Reading the interface between a nanobody and a Hint domain

The target is a Hedgehog/Intein (Hint) domain-containing protein from Alphaproteobacteria. Its site is a surface of strands and loops mixing aromatic, aliphatic and charged side chains.

Target sequence: MKLVPGDIVEIETPGGPAHVQVIHDHPSYPEVVRVLTGLQTARPADLEALARQETRFIAMLPLGRALETGRVRGTRLGTAAIPAECKAFPTFRMPIRDRQGNVVYWWLWDGEGLSHAGDLTAEQALLPIREVMPAETFVARLAGGLDET

Starting nanobody: QVQLVESGGGLVQPGGSLRLSCAASGSIFSDSIRGWYRQAPGKQRELVAHIFSSGSTGYADSVKGRFTISRDNAKNTVYLQMNSLKPEDTAVYYCNEISLDLLPKEDVSGVNYVSWGQGTQVTVSS

Every structure and outcome here is a computed prediction, not a laboratory measurement. Numbering runs sequentially along each chain rather than following an antibody scheme.

The binder meets the site with its framework and all three CDR loops, especially the long CDR3. Each design mutates the running best, initially the starting nanobody, and is compared with it.

It seems that the Y113S variant binds far less strongly than the running best, according to the prediction. The binder's CDR3 tyrosine lies against the target's R97 and D98, and with serine no reliable pose emerges. A small hydroxyl side chain probably cannot replace the ring's broad surface.

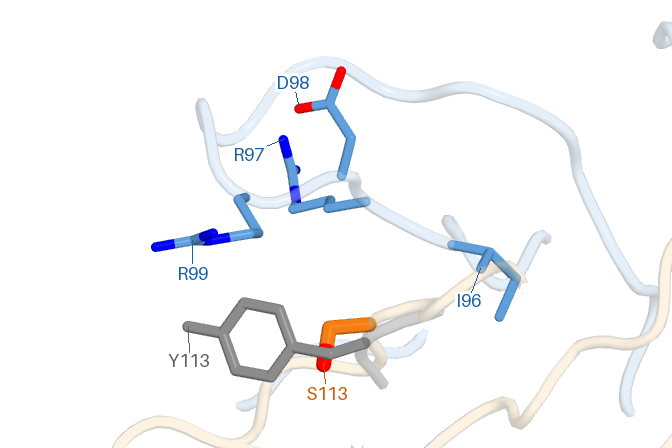
Y113S near the target's I96, R97, D98 and R99, with the old side chain gray, the new one orange and target residues blue. Only one of the repeated predictions is pictured each time, with dashes for its possible hydrogen bonds; only those that persist from model to model count as bonds in the text.

In this model, P104G with N112S, both in CDR3, appears to improve binding. The binder's proline only grazes the target's P30, and glycine makes no lasting contact. Serine keeps the asparagine's backbone hydrogen bond to the target's R97. Glycine may free the loop to settle, but neither mutation can be credited alone. Both are carried forward.

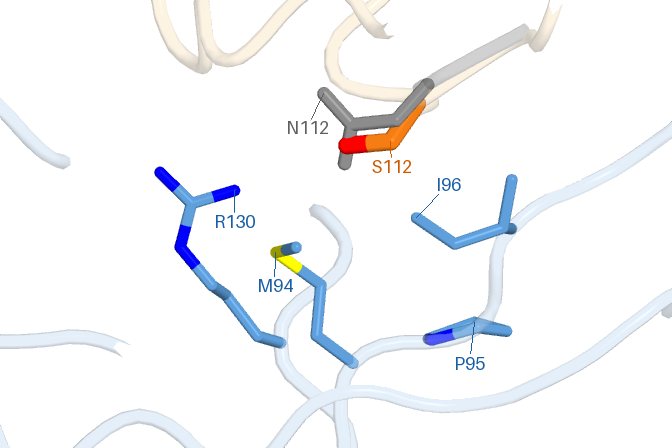
N112S beside the target's M94, P95, I96 and R130.

Predicted affinity for V114G is severely compromised. This CDR3 valine rests on the target's I96 and forms a backbone hydrogen bond with its R97, whereas the glycine variant has no dependable pose. Losing the hydrophobic side chain and loosening the backbone could both undermine that pairing.

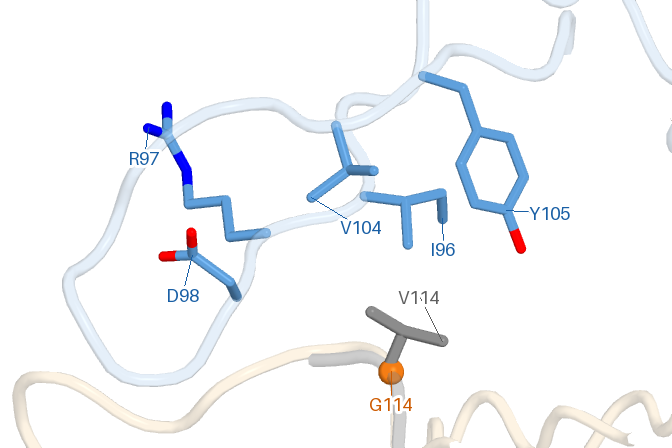
V114G laid onto the earlier pose, near the target's I96, R97, D98, V104 and Y105.

For F52G with I98L, the computed verdict is a loss. Glycine in CDR2 gives up the phenylalanine's packing on the target's W107 and L114. In CDR3, leucine keeps the target's I96 but trades its Y105 for W107, and the binder's framework Y37 loses its hydrogen bond to that Y105. Either mutation could be responsible.

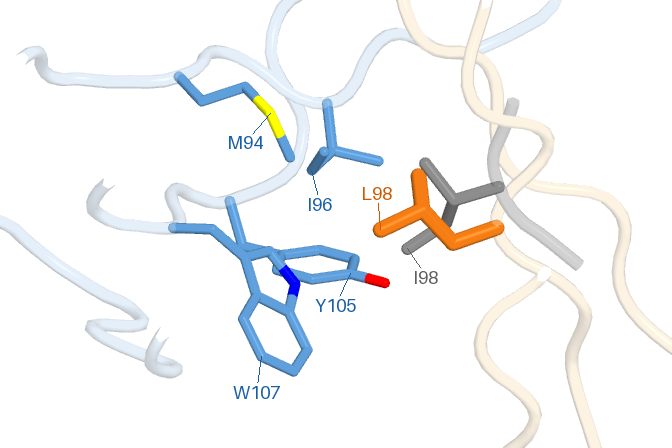
I98L among the target's M94, I96, Y105 and W107.

Let's talk about Y113R, which is predicted to hurt binding badly. The tyrosine's contacts with the target's R97 and D98 give way to no credible pose. Since neither serine nor the long arginine substitutes, the flat aromatic ring seems to matter, and a positive charge beside the target's R97 may add repulsion.

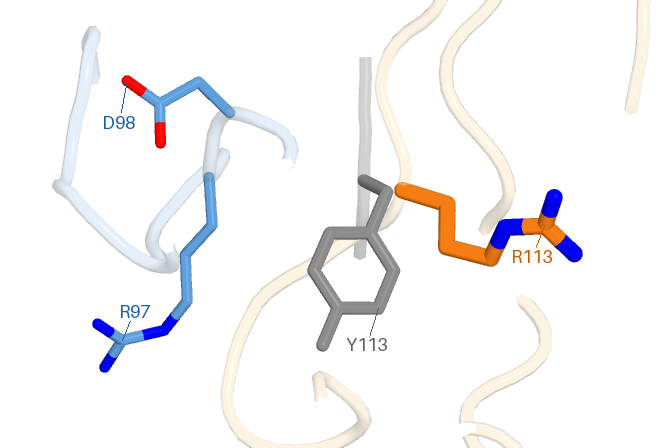
Y113R laid onto the earlier pose, beside the target's R97 and D98.

It seems that I98L alone gives weaker predicted binding than the running best. Leucine again trades the target's Y105 for W107, and the binder's Y37 again loses its hydrogen bond. New polar contacts with the target's R99 and R65 do not compensate. The two side chains are isomers, so isoleucine's branching close to the backbone probably fits better.

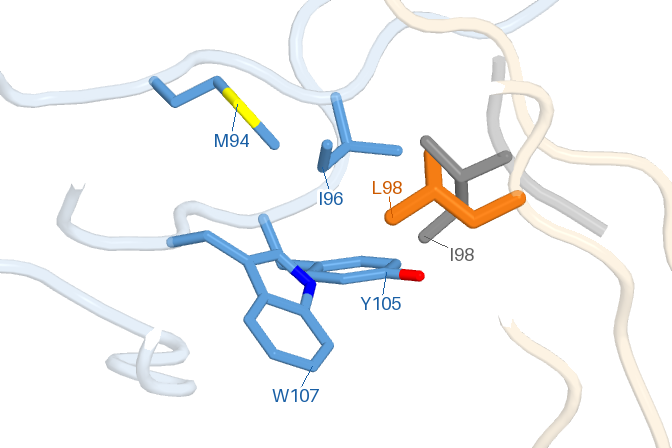
I98L with the target's M94, I96, Y105 and W107.

In this model, V111K appears to leave the binder better at binding. The CDR3 valine touches only the target's R97, while lysine lies along both R97 and E131. Its reach toward an acidic residue may outweigh having a like charge nearby, although no salt bridge is seen. The binder's I98 also shifts from the target's Y105 to W107. V111K joins the running best.

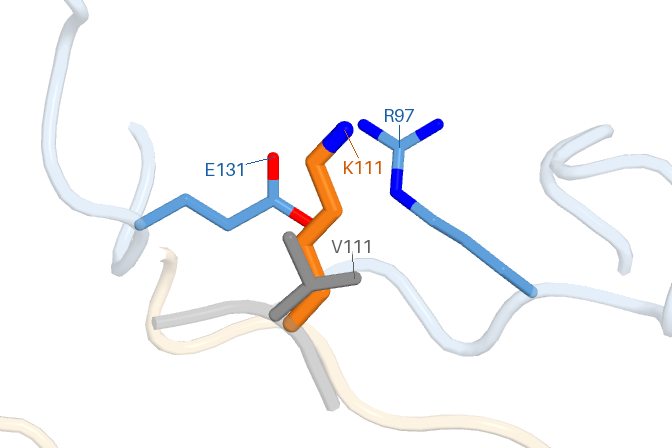
V111K beside the target's R97 and E131.

Predicted affinity for V108T is improved. At this CDR3 position, valine and the similarly shaped but more polar threonine both just brush the target's V132. The binder's K105 even loses its salt bridge to the target's D25 and its hydrogen bond to the H26 backbone. The contacts do not explain the gain. V108T is carried forward.

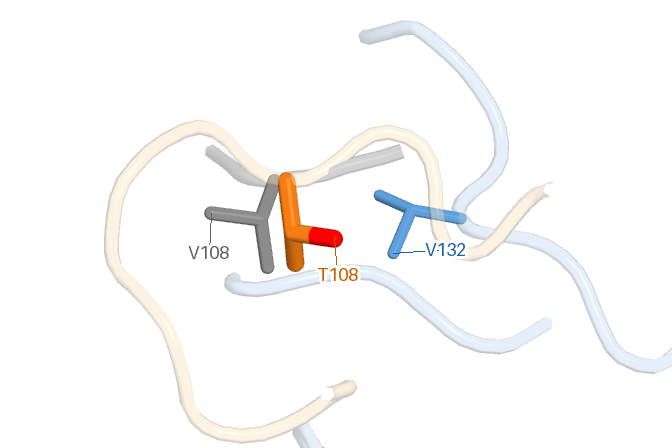
V108T next to the target's V132.

For G110V with S112T, both in CDR3, the computed verdict is a loss. Glycine skims the target's R130, E131 and V132, and valine skims only E131. Threonine keeps the backbone bond to the target's R97 and adds packing on I96. However, the binder's Y37 loses its hydrogen bond to the target's Y105, and the binder's L103 leaves the target's W109. Either added bulk may displace the loop.

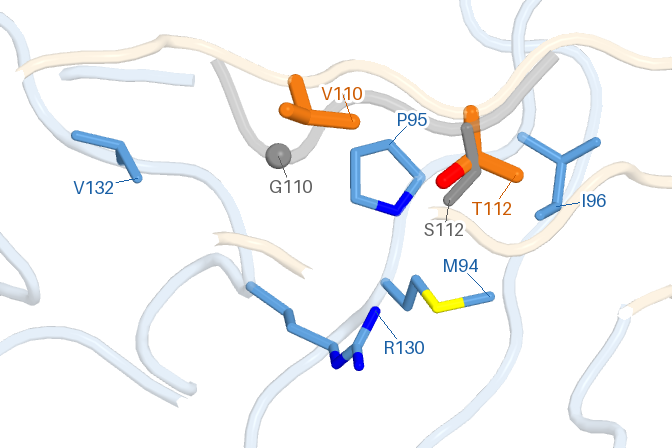
S112T and G110V near the target's M94, P95, I96, R130 and V132.

Let's talk about S112I, which is expected to hurt binding. Isoleucine preserves serine's backbone bond to the target's R97 and adds packing on M94 and I96. Yet the same Y37 hydrogen bond disappears, and the binder's I98 and L103 come off the target's W107 and W109, respectively. A bulky, branched residue here seems to gain local contact at its neighbors' expense.

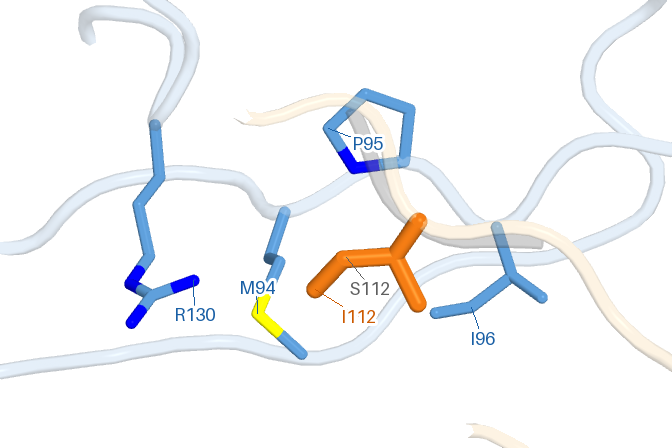
S112I beside the target's M94, P95, I96 and R130.

It seems that the G104M variant binds less strongly than the running best in this prediction. The binder's glycine by now forms a backbone hydrogen bond with the target's S28. Methionine keeps it and spreads over the target's Y29, P30, M60, E131 and V132, but the binder's L103 loses the target's Y29, M60 and W109. The two hydrophobic side chains probably compete for one patch.

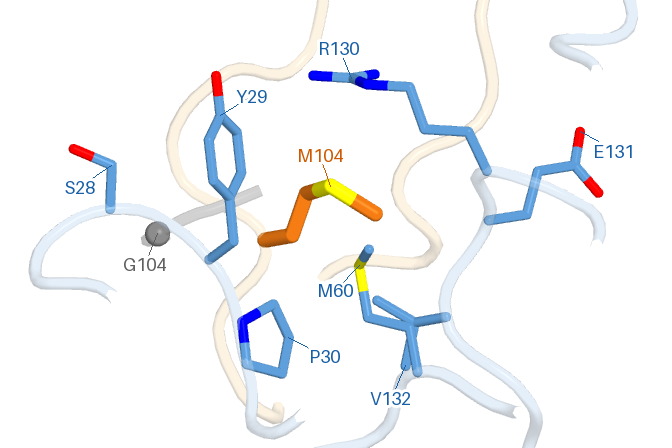
G104M among the target's S28, Y29, P30, M60, R130, E131 and V132.

In this model, V114L appears to leave the binder far worse at binding. Leucine retains valine's contact with the target's I96 and backbone bond to R97, and adds packing on R97, V104 and Y105. Meanwhile, the binder's Y37 stops packing on the target's H116. Taken with glycine, this suggests a close fit for valine, though the contacts hardly explain so large a drop.

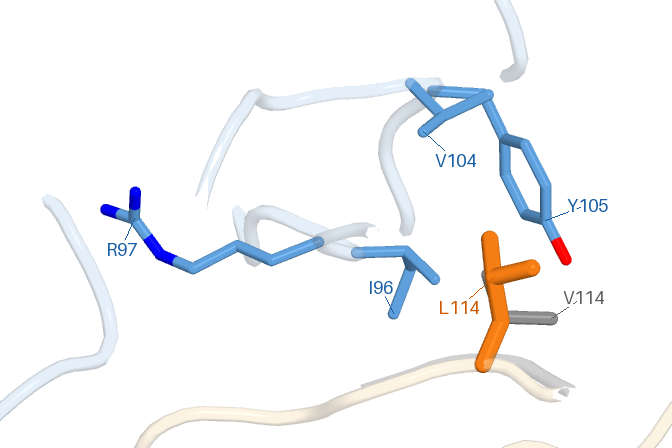
V114L against the target's I96, R97, V104 and Y105.

Predicted affinity for D107T with G110L is compromised. In CDR3, threonine exchanges aspartate's salt bridge with the target's R71 for packing on P30. Leucine, replacing the lightly touching glycine, presses on the target's Y29 and V132, while the binder's L103 loses the target's M60, W109 and R130. Lost charge pairing, crowding or both could be the cause.

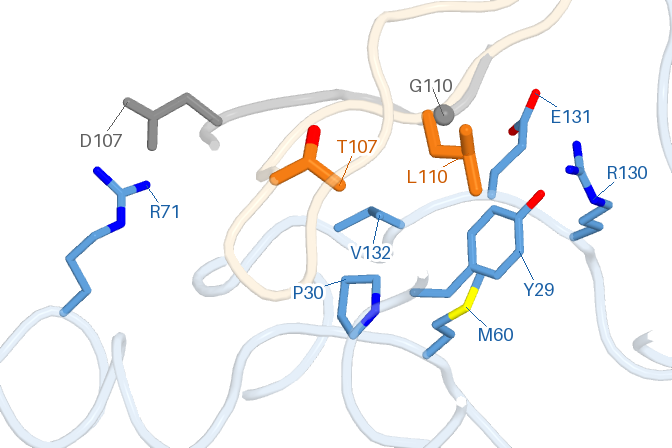
G110L and D107T near the target's Y29, P30, M60, R71, R130, E131 and V132.

For G110S, the computed verdict is a loss. Serine makes firmer contact than glycine with the target's E131 and V132 and hydrogen bonds to the V132 backbone. But the binder's neighboring S109 loses its own backbone bond to that residue. With valine and leucine also appearing in weaker designs, the loop may need glycine's conformational freedom here.

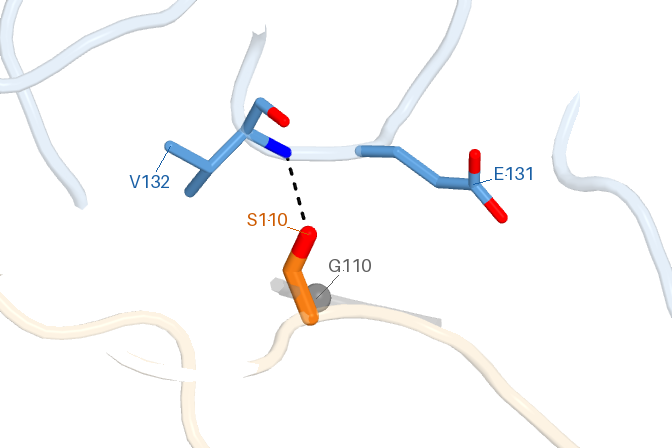
G110S beside the target's E131 and V132.

Let's talk about I98M with Y113E, a pair predicted to hurt binding badly. Methionine keeps isoleucine's contacts with the target's I96 and W107 and adds Y105, yet the binder's Y37 loses its hydrogen bond there. Glutamate touches the target's R99 instead of R97, where tyrosine rests. The earlier substitutions at 113 make the missing ring a likely cause, but methionine may contribute.

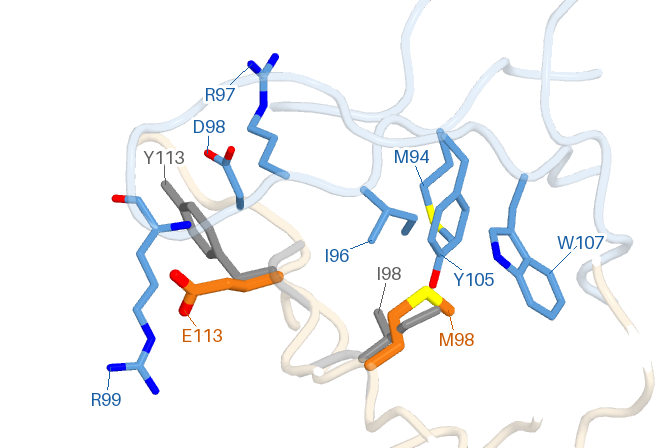
I98M and Y113E among the target's M94, I96, R97, D98, R99, Y105 and W107.

The best design overall carries P104G, V108T, V111K and N112S. It is predicted to bind far better than the starting nanobody, with a confidently modelled interface.

Final nanobody: QVQLVESGGGLVQPGGSLRLSCAASGSIFSDSIRGWYRQAPGKQRELVAHIFSSGSTGYADSVKGRFTISRDNAKNTVYLQMNSLKPEDTAVYYCNEISLDLLGKEDTSGKSYVSWGQGTQVTVSS

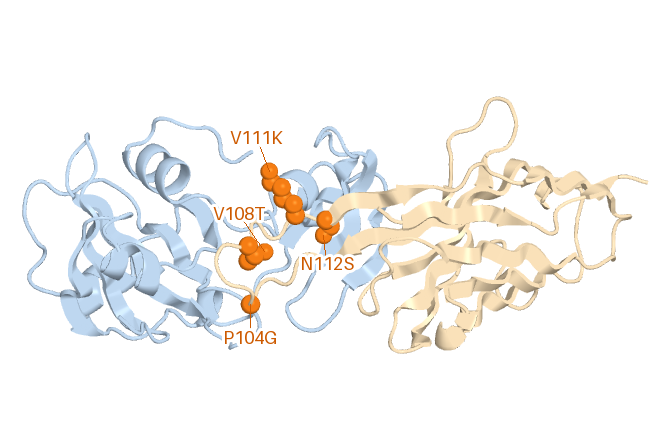
The whole final complex, with the target pale blue, the binder pale orange and side chains that differ from the start as orange spheres.

For this target, the predictions favor a binder whose S112 and V114 pair their backbones with the target's R97, with tyrosine at 113 covering that arginine and valine at 114 resting on the target's I96. They favor isoleucine at binder position 98, against the target's I96 and W107. The binder's F52 and L103 supply further hydrophobic packing, and its Y37 hydrogen bonds to the target's Y105 and H116. Among the binder's polar residues, lysine at 111 and threonine at 108 are preferred, while the acidic E106 and D107 pair with the target's R65 and R71.

The predictions also favor keeping the binder small at 104, 110 and 112, with glycine, glycine and serine. Avoid removing the ring at 113, resizing the valine at 114, or adding bulk that displaces the binder's L103 or Y37. On this surface, extra contact at one position often costs established contacts elsewhere.